The site on this DUF2769 domain-containing protein, from an Archaeoglobi archaeon, posed a mixed chemical problem. Its helices presented aromatic and aliphatic side chains beside glutamates and arginines, so a partner had to cover oily surface while accommodating charges of both signs. The starting design was a 94-residue minibinder that faced the site mainly with helices 3 and 4.

Every structure and outcome here came from computed predictions, and none was measured.

Target sequence: MRLEELRIEFAKPICICRSCPSYPKDGVAFCRAGKSEREVEKVYCICYRCWIYRTEGLEGEFFCIHGKAKEDIWDKIRKKRED

Starting binder sequence: NLHERTKKDVRNGAKLVLRLAKKADKSGDRKEIYNAARVLLSVVKQAKKIIKEASTLFSSMIRILRKVLNDPDMSNDDILDVIETFATMILRAQ

Modelled complex:
Amino acid sequence: MRLEELRIEFAKPICICRSCPSYPKDGVAFCRAGKSEREVEKVYCICYRCWIYRTEGLEGEFFCIHGKAKEDIWDKIRKKRED
Amino acid sequence: NLHERTKKDVRNGAKLVLRLAKKADKSGDRKEIYNAARVLLSVVKQAKKIIKEASTLFSSMIRILRKVLNDPDMSNDDILDVIETFATMILRAQ
């Protein structure tokens, strides 16, 4: 299994997107899998409560609109090990 | 108290996993990498019992670690990424 697929598989059961007031209903784990293809009605964002967000050190909000988080713990760890 | 001591044991276990992963990375020995992953699996199971609010996080870690341990085609770098990331997340979940 490729690491990218494994990261998404890891995130899906942890994800709280289904409980989000802005949830566009066309996926989950938008911070890993990429933005929704639907127009998202912004109510407010709950990503900061998610264990993915908190433990991976994500920044930003509304990944369902903006797409994957730009940098995360996985990238930092690989980069640190390569030094 | 006992609860605080067991949380300390989880933190120390995660730190041990990071040391084992660093050693295994330096040696390149696949057996050492798998040993680090097995120690991590034990630490995650302990964390799940103690840190109940993060149960979904730890349950997913357990599932992924079993896949990693049973997939002979994963690269050492990918396995080490999983090990180090999960150990770091355990430390952050407390």
């Amino acid at each position: 299994m490729r690491l990218e697929e494994l990261r998404i598989e890891f995130a899906k059961p942890i994800c709280i997107c289904r409980s989000c007031p802005s949830y566009p209903k066309d996926g989950v784990a938008f911070c890993r899998a990429g933005k929704s293809e639907r127009e998202v009605e912004k109510v407010y964002c709950i990503c900061y409560r998610c264990w993915i967000y908190r433990t991976e050190g994500l920044e930003g909000e509304f990944f369902c609109i903006h797409g994957k988080a730009k940098e995360d713990i996985w990238d930092k760890i690989r980069k640190k090990r390569e030094d | 108290n006992l609860h605080e001591r067991t949380k300390k044991d989880v933190r120390n276990g995660a730190k041990l996993v990071l040391r084992l992963a660093k050693k295994a990375d330096k040696s390149g020995d696949r057996k050492e990498i798998y040993n680090a992953a097995r120690v991590l699996l034990s630490v995650v199971k302990q964390a799940k019992k103690i840190i109940k609010e993060a149960s979904t996080l730890f349950s997913s870690m357990i599932r992924i670690l079993r896949k990693v341990l049973n997939d002979p085609d994963m690269s050492n770098d990918d396995i080490l990424d999983v090990i180090e990331t999960f150990a770091t997340m355990i430390l952050r979940a407390q």

Each design made two substitutions in the best design so far, and they were carried forward only if the prediction improved.

## Design 1: positions 25 and 54

The binder received glutamate in place of Asp25 (helix 1), which touched target Arg81, and leucine in place of loop residue Ala54, which touched target Trp51. The variant's predicted grip was looser than before. The new residues kept those partners, but binder Glu53, Leu57 and Ala93 lost contact with Trp51, suggesting that the larger leucine crowded its neighbours.

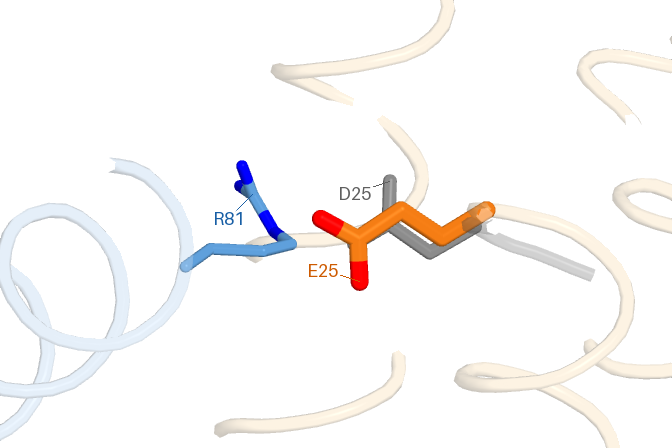
Glutamate (orange) in place of binder Asp25 (gray), with target Arg81 in blue. Here and below, any dashes link polar atoms that lie close in one sampled model; the text goes by what most predictions agree on, which may be fewer bonds.

## Design 2: positions 61 and 82

Leucine went in place of binder Met61 (helix 3), which lay against target Phe10, and tyrosine in place of Val82 (helix 4), which met target Trp74. With these installed, the binder was predicted to underperform the starting design. Leu61 kept its partner, and Tyr82 added target Leu3 and Leu6, hydrogen-bonding to the Leu3 backbone. Other binder residues lost contacts with those leucines, so the ring may have displaced existing packing.

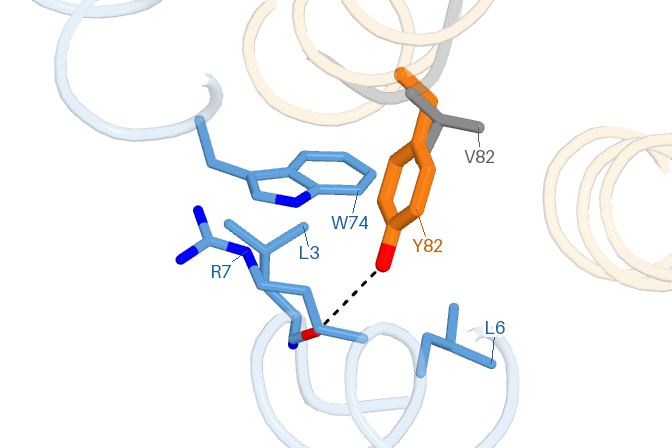
Tyrosine in place of binder Val82, with target Leu3, Leu6, Arg7 and Trp74.

## Design 3: positions 57 and 74

This design put arginine in place of Leu57 (helix 3), which contacted target Phe10 and Trp51, and alanine in place of loop residue Met74, which covered target Leu6. When introduced, the pair impaired predicted binding. Arg57 traded target Phe10 for Ile14, and Ala74 made no lasting contact. Each probably gave up useful hydrophobic packing.

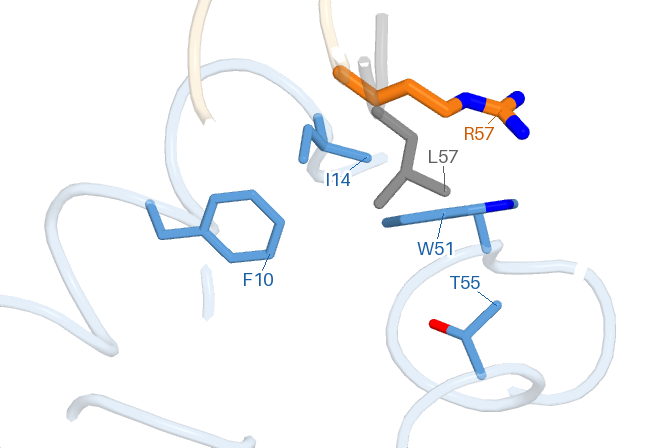
Arginine in place of binder Leu57, with target Phe10, Ile14, Trp51 and Thr55.

## Design 4: positions 85 and 93

Helix 4 took alanine in place of Thr85, which touched target Trp74, and isoleucine in place of Ala93, which touched target Trp51. The computed verdict was neutral, and the starting design stayed. Those contacts survived and Ile93 also reached target Thr55, so these positions seemed to tolerate some change in size.

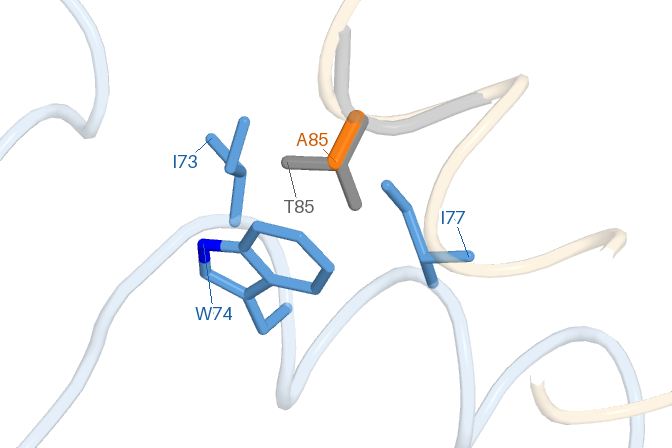
Alanine in place of binder Thr85, with target Ile73, Trp74 and Ile77.

## Design 5: positions 81 and 92

Helix 4 received isoleucine in place of Asp81, which formed salt bridges with target Arg78 and Arg81, and serine in place of Arg92, which hydrogen-bonded to the backbone of target Thr55. Put simply, the binder was predicted to stick less tightly. Ile81 still touched the arginines but could not balance their charge, and Ser92 only grazed Thr55. Either loss could explain the result.

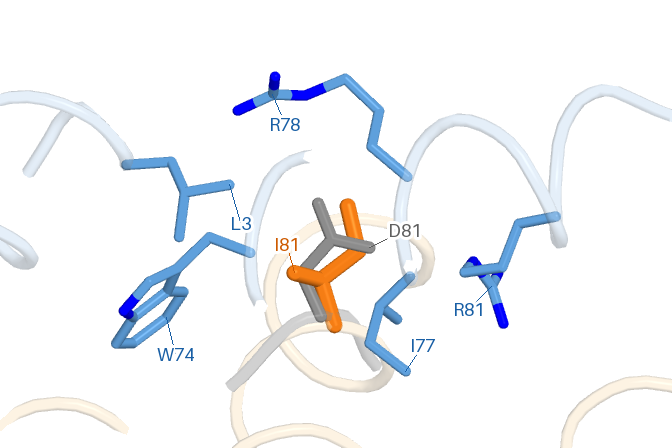
Isoleucine in place of binder Asp81, with target Leu3, Arg78 and Arg81.

## Design 6: positions 78 and 92

Lysine went in place of both Asp78 (helix 4), which paired with target Arg78, and Arg92, which bonded to the target Thr55 backbone. The modelled grip was looser than the starting design's. Lys78 merely brushed the target's N terminus, Lys92 lacked the hydrogen bond, and binder Asp81 also lost its bridge to Arg78. Charge repulsion plausibly contributed.

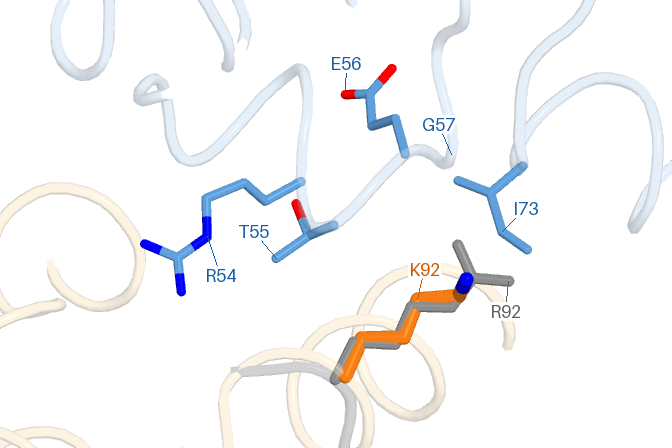
Lysine in place of binder Arg92, with target Arg54, Thr55 and Glu56.

## Design 7: positions 85 and 89

Helix 4 took alanine in place of Thr85, beside target Trp74, and glutamine in place of Met89, which touched target Phe10, Thr55 and Glu56. With these changes, the binder was predicted to outbind the starting design, and both were carried forward.

Ala85 stayed on target Trp74, which binder Asp81 now also touched. Gln89 kept methionine's partners and added target Ile73. An amide may suit this partly polar patch. Ala85 had also appeared in the neutral design 4, which pointed toward glutamine, but neither substitution was tested alone.

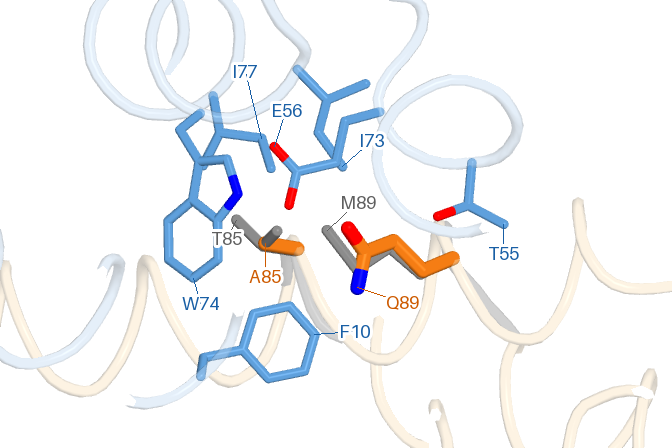
Glutamine in place of binder Met89 and alanine in place of Thr85, with target Phe10, Thr55, Glu56, Ile73 and Trp74.

## Design 8: positions 53 and 88

Aspartate went in place of loop residue Glu53, which touched target Trp51 and hydrogen-bonded to it through its own backbone, and isoleucine in place of Thr88 (helix 4), which touched target Ile73. Once introduced, they improved predicted binding, making this the best design so far. Asp53 kept only the backbone bond, while Ile88 spanned target Ile73 and Ile77. A larger nonpolar side chain probably suited those isoleucines, though its share of the gain was not isolated.

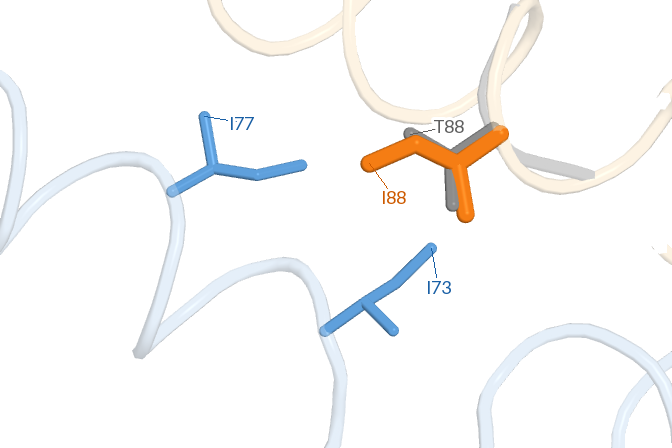
Isoleucine in place of binder Thr88, with target Ile73 and Ile77.

## Design 9: positions 57 and 60

Helix 3 received arginine in place of Leu57, against target Phe10 and Trp51, and asparagine in place of Ser60, which touched target Ile14 and bonded to the Phe10 backbone. The computed effect was strongly unfavorable. Asn60 kept the bond but shifted from Ile14 to target Pro13. As in design 3, Arg57 left Phe10 and binder residue 53 lost its bond to Trp51, suggesting that arginine fitted this aromatic patch poorly.

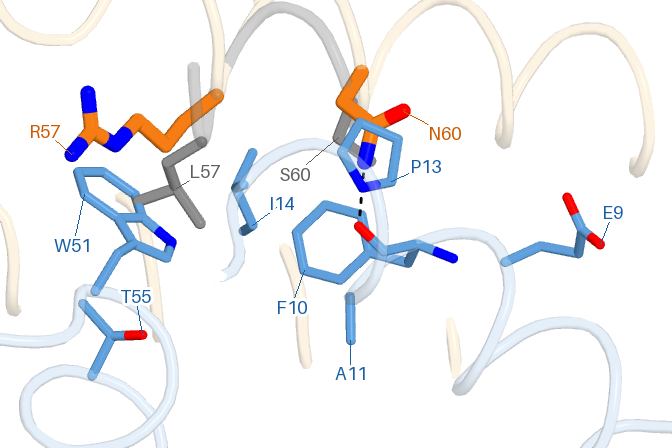
Asparagine in place of binder Ser60 and arginine in place of Leu57, with target Phe10, Pro13, Ile14 and Trp51.

## Design 10: positions 80 and 81

Helix 4 took proline in place of Leu80, whose backbone bonded to target Arg81, and asparagine in place of Asp81, which bridged target Arg78 and Arg81. In short, the binder was expected to stick far less tightly. Pro80 scarcely reached Arg81, and Asn81 offered it a hydrogen bond without charge pairing. Proline, lacking a backbone amide hydrogen, may also have strained the helix.

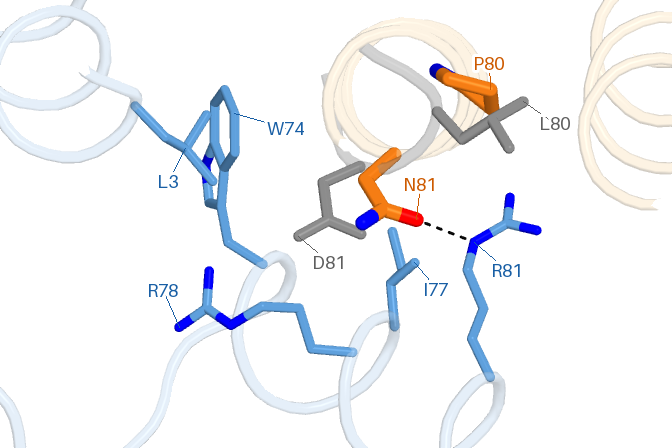
Asparagine in place of binder Asp81 and proline in place of Leu80, with target Ile77, Arg78 and Arg81.

## Design 11: positions 78 and 93

The binder received arginine in place of Asp78, the partner of target Leu3 and Arg78, and serine in place of Ala93, against target Trp51. Its predicted grip was far looser than before. Binder Arg78 kept the Leu3 contact but lost the salt bridge, and Ser93 only skimmed Trp51. As with lysine earlier, a positive charge beside the target's arginine was a likely cost.

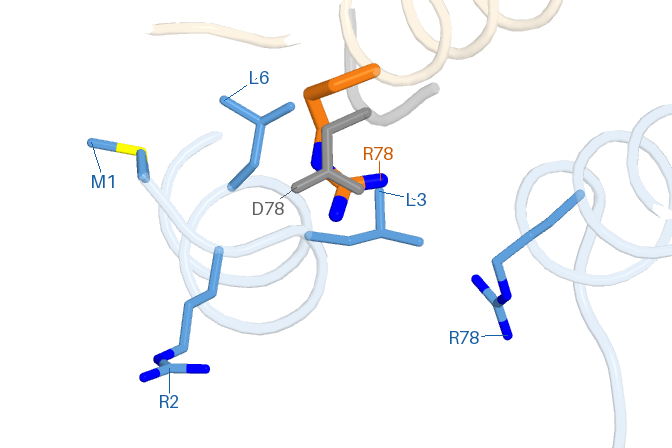
Arginine in place of binder Asp78, with target Met1, Leu3 and Arg78.

## Design 12: positions 60 and 84

Leucine went in place of binder Ser60, which bonded to the target Phe10 backbone, and arginine in place of Glu84 (helix 4), which paired with target Arg81. With these present, the binder was predicted to fall far short of the best design so far. Leu60 added target Pro13 and Arg84 still touched target Ile77, but packing apparently could not replace the lost hydrogen bond and salt bridge.

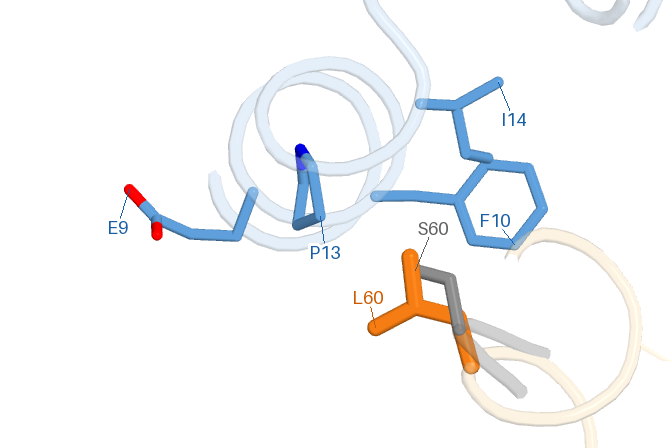
Leucine in place of binder Ser60, with target Glu9, Phe10, Pro13 and Ile14.

## Design 13: positions 54 and 89

This design put tryptophan in place of Ala54, beside target Trp51, and leucine in place of Gln89, which in the best design so far hydrogen-bonded to target Thr55. Introducing them impaired modelled binding. Trp54 reached Thr55, but binder Asp53 lost its bond to Trp51. Leu89 gave up the hydrogen bond and contact with target Glu56 and Ile73. Loop crowding or lost polarity could have been responsible.

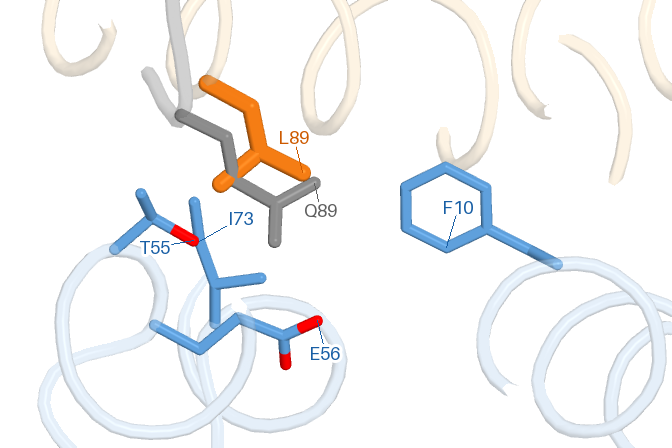
Leucine in place of binder Gln89, with target Phe10, Thr55, Glu56 and Ile73.

## Design 14: positions 81 and 86

Helix 4 took tyrosine in place of Asp81, the partner of target Arg78 and Arg81, and leucine in place of Phe86, which lay against target Phe10 and Trp74. The prediction was strongly unfavorable. Leu86 kept its partners, while Tyr81 packed broadly and bonded to the Trp74 backbone. That reach probably could not offset the missing charge, and the smaller leucine may have filled its space less well.

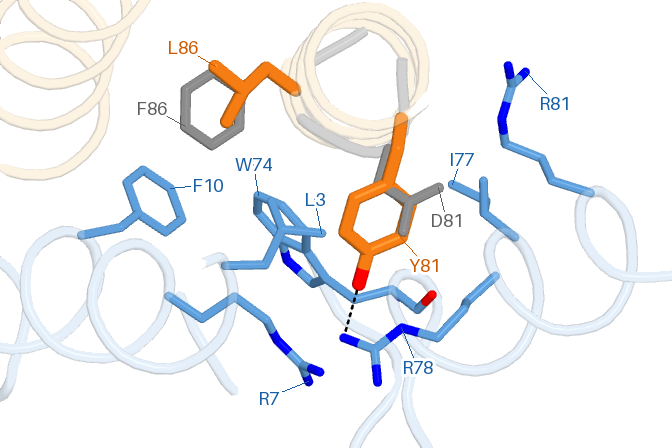
Tyrosine in place of binder Asp81 and leucine in place of Phe86, with target Phe10, Trp74, Arg78 and Arg81.

## Design 15: positions 81 and 86 again

Threonine went in place of binder Asp81, beside the target arginines, and methionine in place of Phe86, against target Phe10 and Trp74. Put simply, the modelled binder stuck less tightly. Thr81 touched only target Leu3 and Ile77, and Met86 lost Trp74. New salt bridges formed elsewhere but apparently did not compensate.

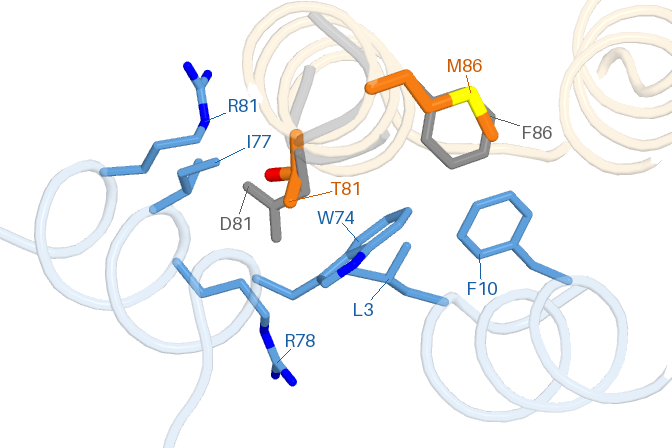
Threonine in place of binder Asp81 and methionine in place of Phe86, with target Leu3, Phe10, Trp74 and Ile77.

## Design 16: positions 88 and 89

The binder received tyrosine in place of Ile88, which spanned target Ile73 and Ile77, and asparagine in place of Gln89, which bonded to target Thr55. The predicted grip was about the same, so neither was kept. Tyr88 retained only Ile77, and Asn89 bonded to target Glu56 instead. Keeping an amide there may have cushioned the reduced packing.

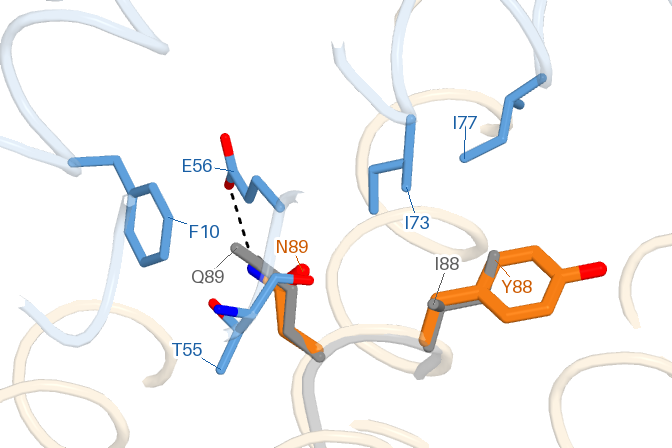
Asparagine in place of binder Gln89 and tyrosine in place of Ile88, with target Thr55, Glu56, Ile73 and Ile77.

## Design 17: positions 57 and 77

Phenylalanine went in place of binder Leu57, against target Phe10 and Trp51, and asparagine in place of Asp77 (helix 4), whose backbone bonded to target Arg81. With these installed, the binder was predicted to roughly match the best design so far, which was retained. Asn77 preserved the backbone bond. Phe57 added target Ile14 and Thr55 while binder Gln89 lost Phe10, perhaps an even trade.

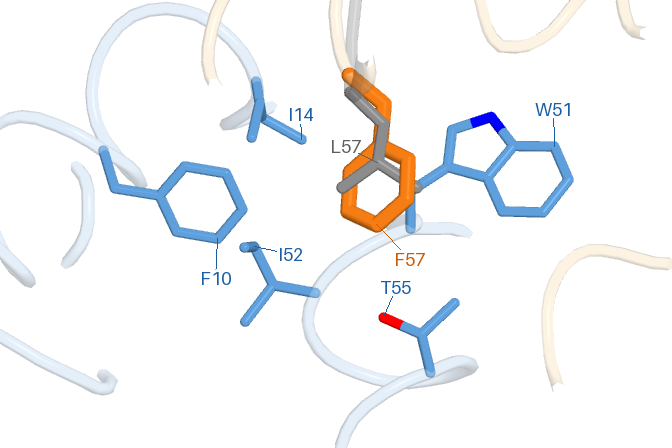
Phenylalanine in place of binder Leu57, with target Phe10, Ile14, Trp51 and Thr55.

## The resulting binder

Design 8 was the best overall, carrying Asp53, Ala85, Ile88 and Gln89. It was predicted to bind better than the starting design, with a confidently modelled interface.

Final binder sequence: NLHERTKKDVRNGAKLVLRLAKKADKSGDRKEIYNAARVLLSVVKQAKKIIKDASTLFSSMIRILRKVLNDPDMSNDDILDVIEAFAIQILRAQ

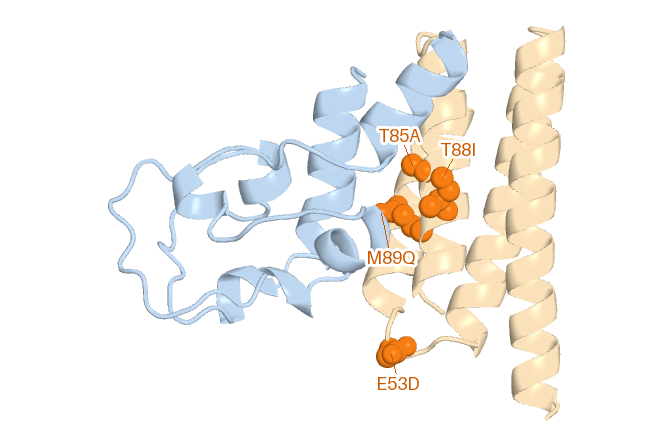
The final complex, with the target pale blue, the binder pale orange and the side chains changed from the start as orange spheres.

## What the target asked of a binder

Because substitutions came in pairs, preferences at single positions remained inferences. The predictions most consistently favored acidic residues on helix 4 facing target Arg78 and Arg81. Every design that replaced binder Asp78, Asp81 or Glu84 fared worse, with the fullest evidence at position 81.

They also favored hydrophobic cover for target Phe10, Trp51 and Trp74: leucine or phenylalanine at binder position 57, alongside Met61, Val82 and Phe86. Binder Met74 covered target Leu6, and Ile88 suited target Ile73 and Ile77. Small residues served at binder positions 54 and 85. Hydrogen bonding was favored from binder Ser60 to the target Phe10 backbone, and from Arg92 and an amide at position 89 around target Thr55.

The predictions argued against positive charge at binder positions 57, 78 and 84, neutral residues at 81, bulk at 54, 60 and 82, and proline within helix 4. Extra packing did not rescue designs that gave up the aspartates at positions 78 or 81.